The target was an S-layer homology domain-containing protein from Paenibacillaceae. Its binding site combined a largely nonpolar surface formed by helices with a neighboring loop bearing a phenylalanine.

Target sequence: MSEGIVKGYTDGTFKPNATVTRAEFAVMLMNALKPAGNGVELGFTDTIPAWAEKSIAQALEAKIIRGYEDVTFRPAASITRSELAVMIARAAGVDLTTAASTGFADDREIPSWAQGAVAAMKKLSIVSGRNGNVFAPNETATRAEAVTIIMNLLQTK

Starting minibinder, 79 residues: SEELRRAGRAGYRLLLQELLGDIVSVLMEAAGDDDDDDEEMTPEERAFIITLLRMRIARVTDPEKRARYEEDLRILESQ

Predicted structure:
């Protein structure tokens, strides 16, 4: 029985320069990919908001997310550009073998765990960087950046 | 006029819905803000919609949709 999704028009504001949380990004990405599976049972120690549970479960099943060593997901944390690139690269299914460099001006600031993903996403033109050919690995992603990157991913399929 | 409606905040919301579907719905609902439809887009909103329109125009095959998106783009770029 369908609930008021047809009536669930958003009449709020989309603020393109605002940040996006890890949970919000997972939901956006899974809504774009529309995976067939129902996801795996969540075992994170922190509280996952109900509206994100299915999407996070699906992302775990697809190996798009892993969580942190302390068994947290941190759903309310703003997603960094490095985290976003890794999630997108995993969603793209590309080889994440470490590249010698990413081609961004701030290559040395990119953490080793993200270098392969960032290099691959730049090569495929899914991630283009900011002014001055800067990736900015530790800065938070904006909502506009997250959407644009998802749309670029969808166009590679 | 349709041009004024498409250039304002109501037009921004309609284009987001048409171009993105449910991808961003979680962000719209989380914001919960009902801005006045008579307000203009912010420069950031305009730049974002222009980017999305360009991406769609590059891929759309339906000539009627392409013409509509190109018209929207011209209106937004003229501001």
């Amino acid at each position: 029985m369908s609930e008021g999704i047809v009536k669930g028009y958003t009449d709020g504001t989309f603020k393109p320069n605002a940040t996006v949380t890890r949970a919000e990004f997972a939901v956006m990405l899974m809504n774009a990919l529309k995976p067939a599976g129902n996801g795996v049972e969540l075992g994170f120690t922190d509280t996952i908001p109900a509206w994100a549970e299915k999407s996070i479960a699906q992302a775990l099943e697809a190996k798009i997310i892993r969580g942190y060593e302390d068994v947290t997901f941190r759903p309310a944390a703003s997603i960094t550009r490095s985290e976003l690139a890794v999630m997108i690269a995993r969603a793209a299914g590309v080889d994440l073998t470490t590249a010698a460099s990413t081609g961004f001006a701030d290559d040395r600031e990119i953490p080793s765990w993200a270098q392969g993903a960032v290099a691959a996403m730049k090569k495929l033109s899914i991630v283009s960087g900011r002014n001055g050919n800067v990736f900015a690995p530790n800065e938070t992603a904006t909502r506009a950046e997250a959407v644009t990157i998802i749309m670029n991913l969808l166009q590679t399929k | 006029s349709e041009e004024l409606r498409r250039a304002g905040r109501a037009g921004y919301r309609l284009l987001l819905q048409e171009l993105l579907g449910d991808i961003v719905s979680v962000l719209m609902e989380a914001a919960g803000d009902d801005d006045d439809d008579d307000e203009e887009m912010t420069p950031e909103e305009r730049a974002f919609i222009i980017t999305l329109l360009r991406m769609r125009i590059a891929r759309v095959t339906d000539p009627e949709k392409r013409a509509r998106y190109e018209e929207d783009l011209r209106i937004l770029e003229s501001q």

All structures, and every verdict on whether binding rose, fell or held, were computed rather than measured.

At the start, binder residues Y12, L16, V24, L27, M28 and F48 surrounded the target's F14. The binder's helix 3 also reached target V27, N31 and W51, while helix 4 lay along target A144 to Q155. Each step mutated the baseline, meaning the best binder so far. Below, residues belong to the binder unless assigned to the target.

The first step, A30→L, enlarged a helix 3 residue that had no persistent target contact. According to the model, the mutation probably lowered affinity, and it was discarded. Leucine found no lasting partner either, while Y12 lost its packing against target F14 and M28 left target T13. The added bulk may have disturbed the fit without burying useful surface.

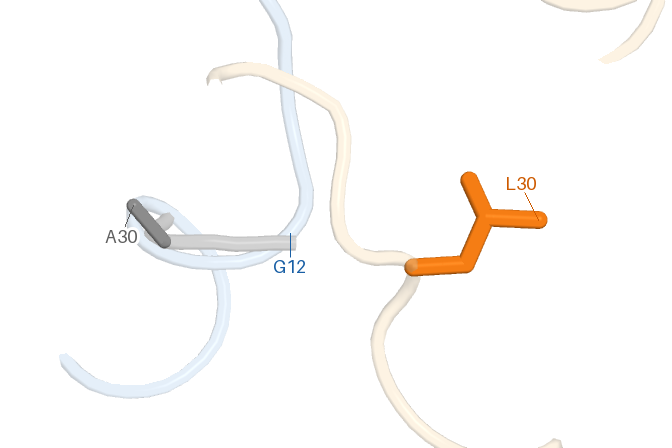
A30→L near target G12, with the old binder laid onto the new pose, the old side chain gray, the new one orange and the target blue. Dashes in these pictures mark polar contacts in a single prediction; a bond that most other predictions lack is treated as absent in the text.

The next step combined Y12→E in helix 2 with R56→E in helix 4. The tyrosine had rested against target F14 and hydrogen-bonded to its backbone; the arginine had grazed target M151. Judged against the baseline, the pair greatly diminished predicted binding and was dropped. The variant could not be placed reliably on the target. Carboxylates probably suited these nonpolar neighbors poorly, although the two effects could not be separated.

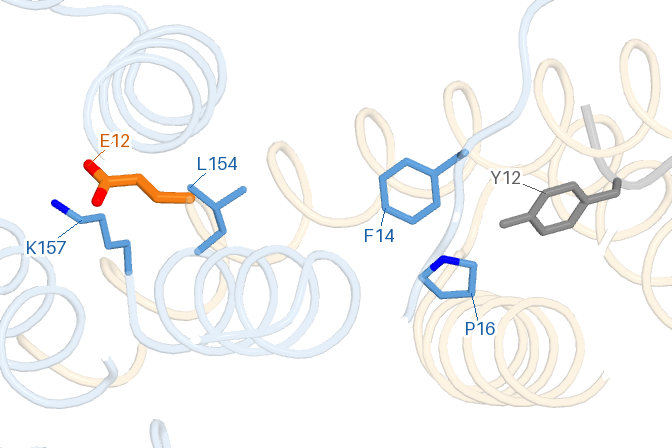
Y12→E, laid onto the earlier pose, with target F14, P16, L154 and K157.

A30→R and A31→D introduced opposite charges into helix 3, where A30 had no stable partner and A31 brushed target T13. The prediction was better binding, and both mutations were carried forward. Neither new side chain held a steady contact at this stage, so direct interactions did not explain the gain. Elsewhere, L16, Q17 and the G21 backbone engaged target Y9, while I23 left target M28.

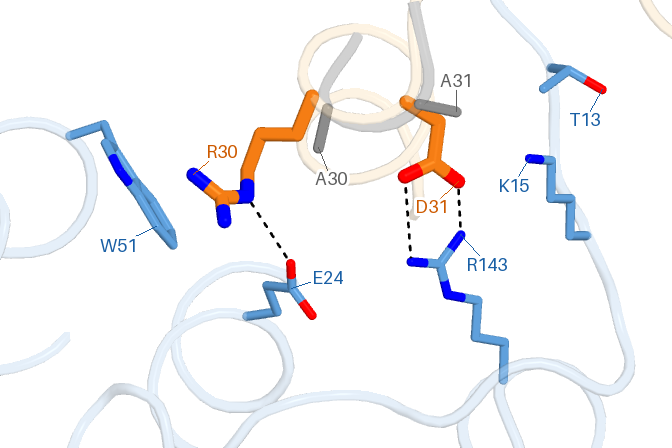
A30→R and A31→D with target T13, K15, E24, W51 and R143.

L20→A and D34→G shortened two loop residues. The leucine had lain against target V147 and M151, whereas the aspartate had no regular contact. With these mutations, computed affinity rose, and both joined the baseline. A20 only skimmed the leucine's former partners, and G34 brushed target G12. The contacts with target Y9 disappeared, but I23 and V24 reached target V147, and I23 regained target M28. A smaller residue at 20, a more flexible loop at 34, or both may have let helix 3 settle closer.

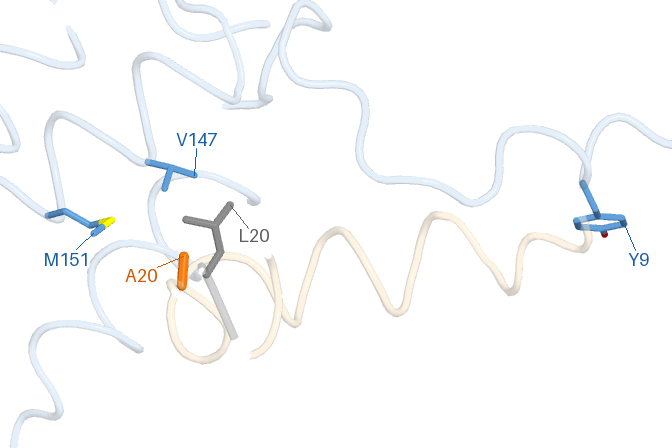
L20→A with target Y9, V147 and M151.

G34→D restored the loop aspartate where glycine had grazed target G12, and F48→T replaced a helix 4 ring that nestled among target F14, P16, A144 and V147. Modelled affinity stood far below that of the baseline, which was retained. D34 brushed target D11, and T48 kept only target F14. Despite some new packing elsewhere, Y12 lost its hydrogen bond, and L52 and R56 left target M151. Threonine was probably too small to fill the ring's space, though the loop mutation may have contributed.

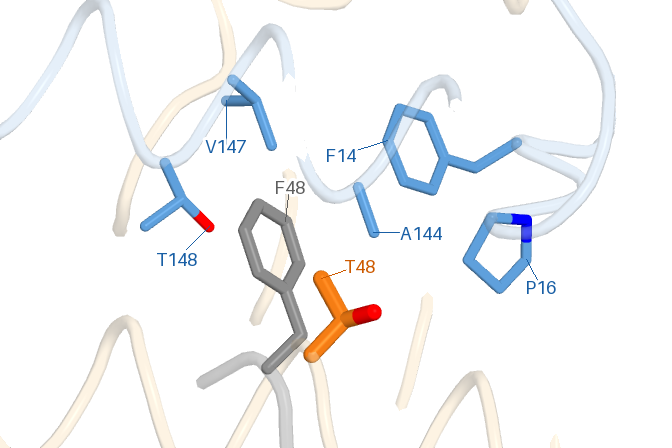
F48→T with target F14, P16, A144, V147 and T148.

R9→Y in helix 2 was paired with D22→Y in helix 3. R9 had touched and hydrogen-bonded to target T13, and D22 had formed a salt bridge with target K34. With both tyrosines in place, the binder was expected to bind far worse and was set aside. No dependable bound arrangement emerged. The lost charge pair and the bulk of the rings were both possible causes.

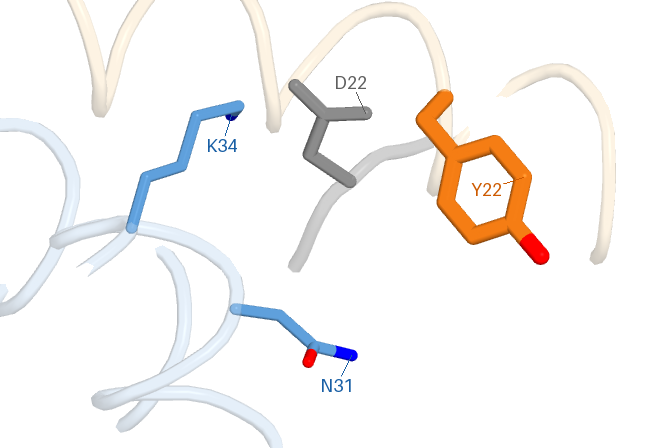
D22→Y, laid onto the earlier pose, with target N31 and K34.

E64→V removed a charge from a helix 5 position with no sustained target contact. The model suggested that affinity was essentially unaltered, and the baseline stayed. Valine made no steady contact either, consistent with a position outside the interface.

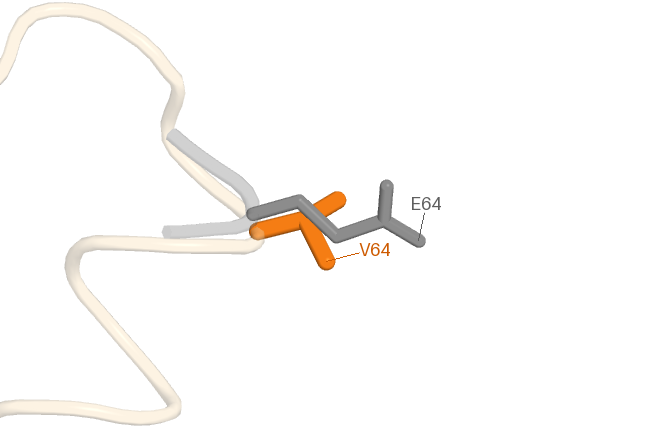
E64→V, with no target residue near enough to be drawn.

A20→E put a charge in the loop where alanine lightly touched target V147 and M151. Relative to the baseline, it sharply reduced predicted binding and was rejected. Glutamate lay against target M151, but R56 lost that contact and Y12 no longer packed against target F14. Leucine and alanine had both been accommodated here, so the likely penalty was drawing a carboxylate out of water onto a nonpolar surface.

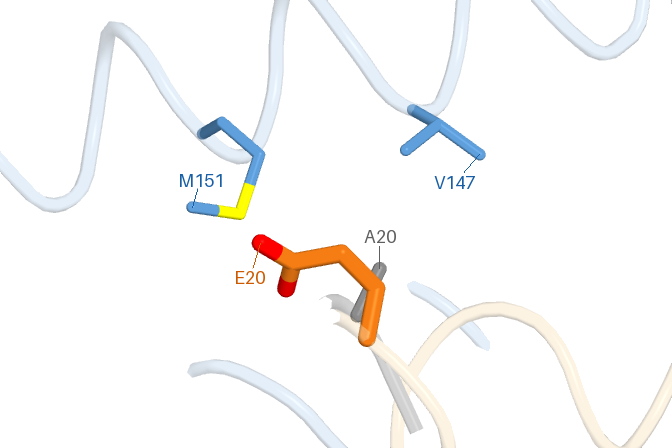
A20→E with target V147 and M151.

V26→P altered a helix 3 residue that leaned on target V27 and W51. The computed verdict was no appreciable difference, and valine was kept. Proline touched target V27 and N31, M28 reached target T13, and E29 gained a backbone hydrogen bond to target T13 and a salt bridge to target K15. These additions may have offset the lost tryptophan contact and proline's usual cost in a helix.

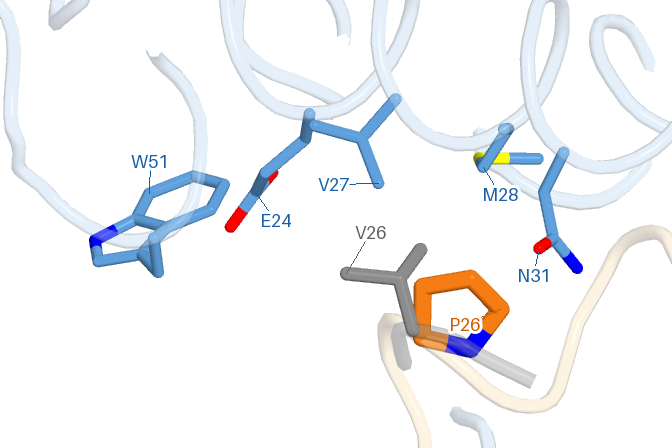
V26→P with target E24, V27, M28, N31 and W51.

I23→A trimmed a helix 3 side chain seated against target M28, V147 and I150, while G32→D changed a loop residue that grazed target G12. Predicted affinity fell, and neither was kept. A23 reached only target I150, and D32 brushed target D11. Helix 4 also lost contacts with target T148 and M151, although M55 gained target N152. An underfilled hydrophobic patch was a plausible cause, but the glycine's loss could also have mattered.

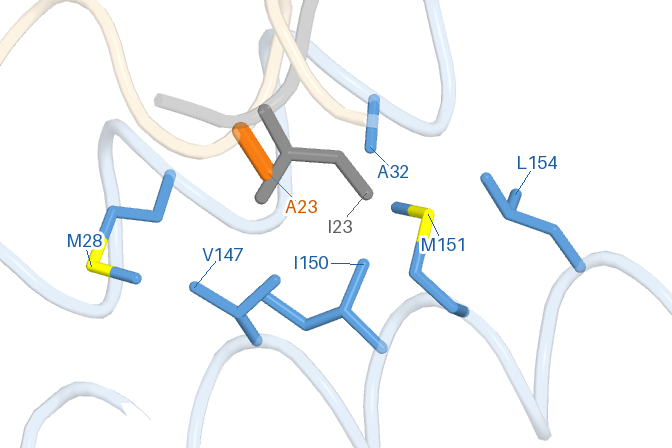
I23→A with target M28, A32, V147, I150, M151 and L154.

D22→E lengthened the acid paired with target K34, and M55→T shortened a helix 4 residue spanning target T148 and M151. Computed affinity came out below that of the baseline, and the pair was discarded. E22 preserved the salt bridge and made a backbone hydrogen bond to target N31. T55 kept target M151 and made a backbone hydrogen bond to target Q155, but lost target T148. The added polar contacts apparently did not compensate for poorer packing, a more flexible acid, or both.

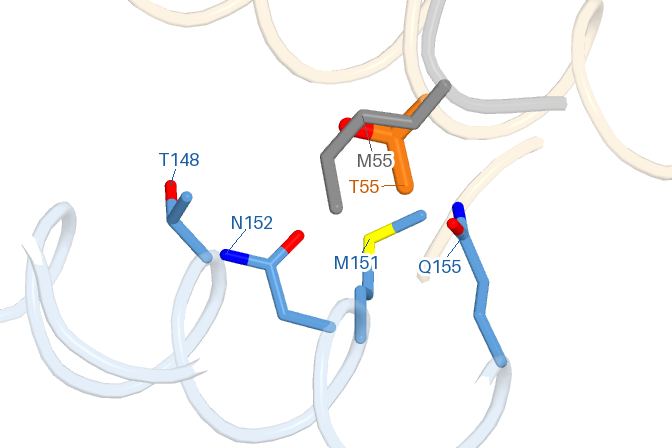
M55→T with target T148, M151, N152 and Q155.

V24→E and M28→K placed charges on helix 3. Both original residues had pressed against target F14, and V24 also met target V147. So altered, the binder was predicted to bind much worse, and the baseline stood. The model found no reliable placement, probably because one or both charges would have been buried in the hydrophobic center of the interface.

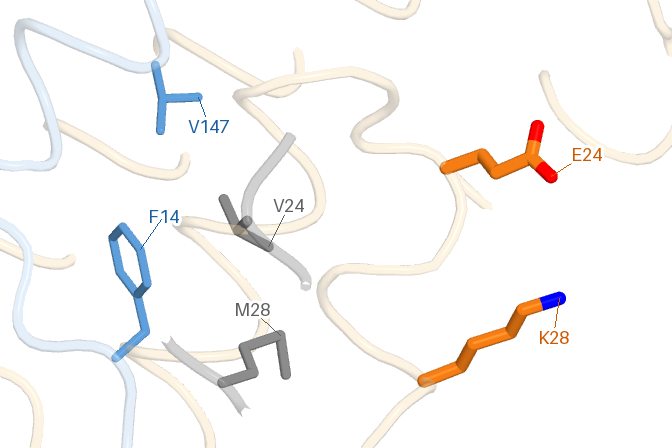
V24→E and M28→K, laid onto the earlier pose, with target F14 and V147.

L16→I moved the branch point of a helix 2 side chain touching target F14. By the model's estimate, affinity probably changed little, so leucine remained. Isoleucine held the same contact. Y12 lost its packing there, while R13, R30 and E45 reached target D11, E24 and T13, respectively. Either aliphatic shape seemed adequate.

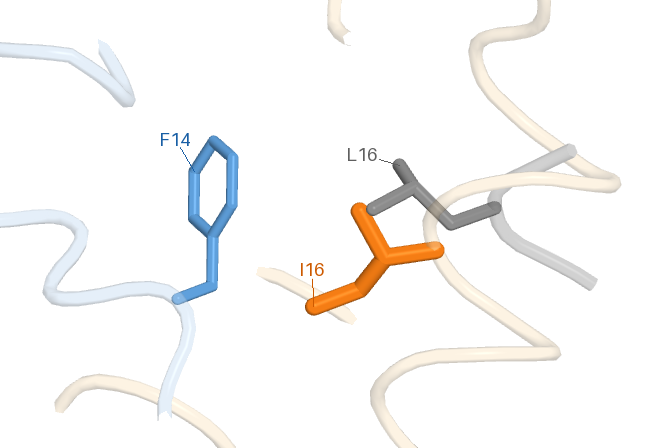
L16→I with target F14.

L19→V shortened a helix 2 residue in marginal contact with target M151. Compared with the baseline, it conferred no clear change in predicted binding and was not adopted. Valine's contact was equally faint, suggesting that the position bore little load. R30 gained target E24 and L52 gained target V147, while E44 left target N17.

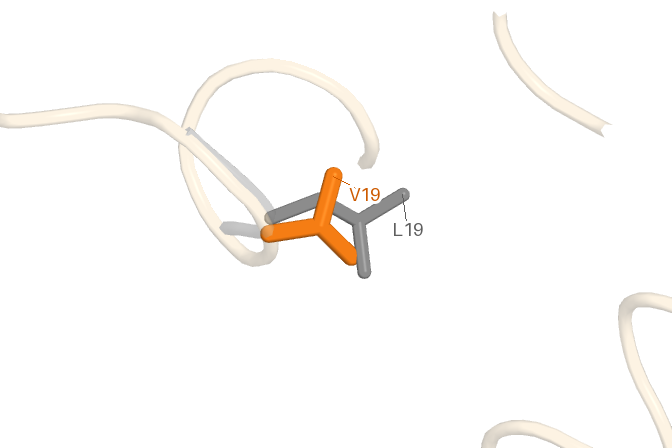
L19→V, with no target residue close enough to be shown.

V26→A and M55→A cut back side chains on helices 3 and 4. The valine had met target V27 and W51, and the methionine target T148 and M151. The prediction was worse binding, and both were dropped. A26 only grazed target V27 and N31, A55 had no lasting contact, and the binder shifted, loosening Y12 and R56. Both variants lacking M55 had fared worse, which hinted that its length mattered, although neither isolated it.

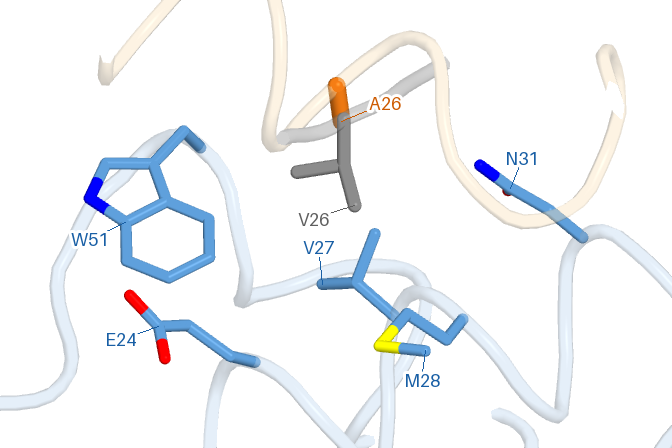
V26→A with target E24, V27, M28, N31 and W51.

Y12→F removed the hydroxyl from the helix 2 residue that lay against target F14 and hydrogen-bonded to its backbone. With this mutation, modelled affinity rose, and the variant became the baseline. F12 kept the packing without the hydrogen bond. R30 reached target E24, E45 reached target T13, and E44 moved from target N17 to P16. The ring thus appeared to be the useful part; the hydroxyl may have cost more to remove from water than its bond repaid.

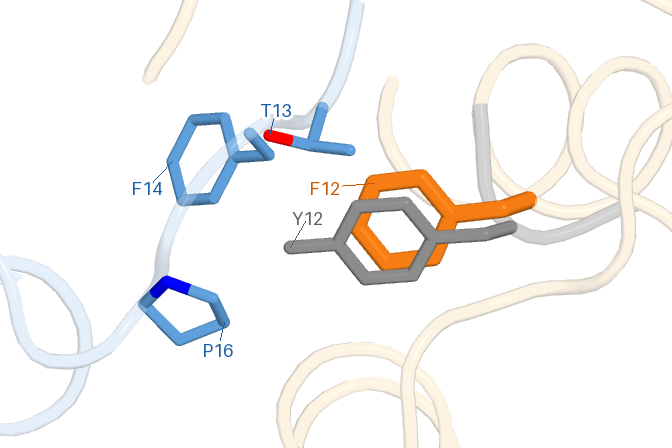
Y12→F with target T13, F14 and P16.

R9→L and E44→F made two charged positions nonpolar. R9 in helix 2 had rested on target T13, and E44 in helix 4 on target P16. Predicted affinity lay far below that of the baseline, and the pair was rejected. L9 still met target T13, but F44 only brushed target N17. The binder shifted, separating M28, R30 and E45 from target F14, E24 and T13, respectively. One or both positions probably suited a flexible polar side chain better.

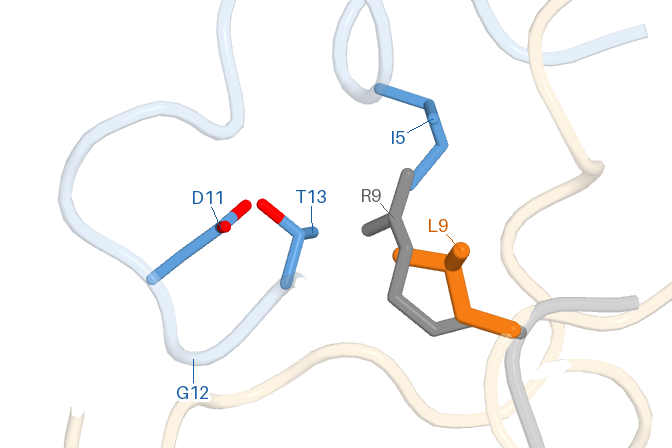
R9→L with target I5, D11, G12 and T13.

The best design overall carried Y12→F, L20→A, A30→R, A31→D and D34→G, and was predicted to bind far better than the starting binder. In its confidently modelled interface, R30 and D31 formed salt bridges with target E24 and R143, respectively, although neither pairing had been steady when these residues were introduced.

Final sequence: SEELRRAGRAGFRLLLQELAGDIVSVLMERDGDGDDDDEEMTPEERAFIITLLRMRIARVTDPEKRARYEEDLRILESQ

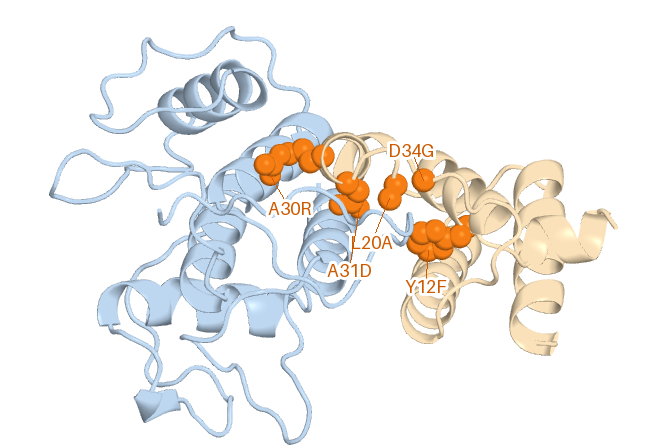
The final complex, with the target pale blue, the binder pale orange and the side chains that differ from the start as orange spheres.

The predictions favored a nonpolar enclosure for target F14, built from aromatic rings at binder positions 12 and 48, leucine or isoleucine at 16, and hydrophobic side chains at 24, 27 and 28. Phenylalanine was preferred to tyrosine at 12. Over the target helix bearing V147 and M151, they favored substantial nonpolar residues at 23 and 55 beside a small, uncharged one at 20. Around this core, the best design matched target K34, E24 and R143 with opposite charges at 22, 30 and 31, and had glycine at 34.

The predictions disfavored an acid at 20. On the less direct evidence of paired mutations, they also disfavored charges around target F14, smaller side chains at 23, 48 or 55, and aromatic or aliphatic replacements for the charged residues at 9, 22 and 44.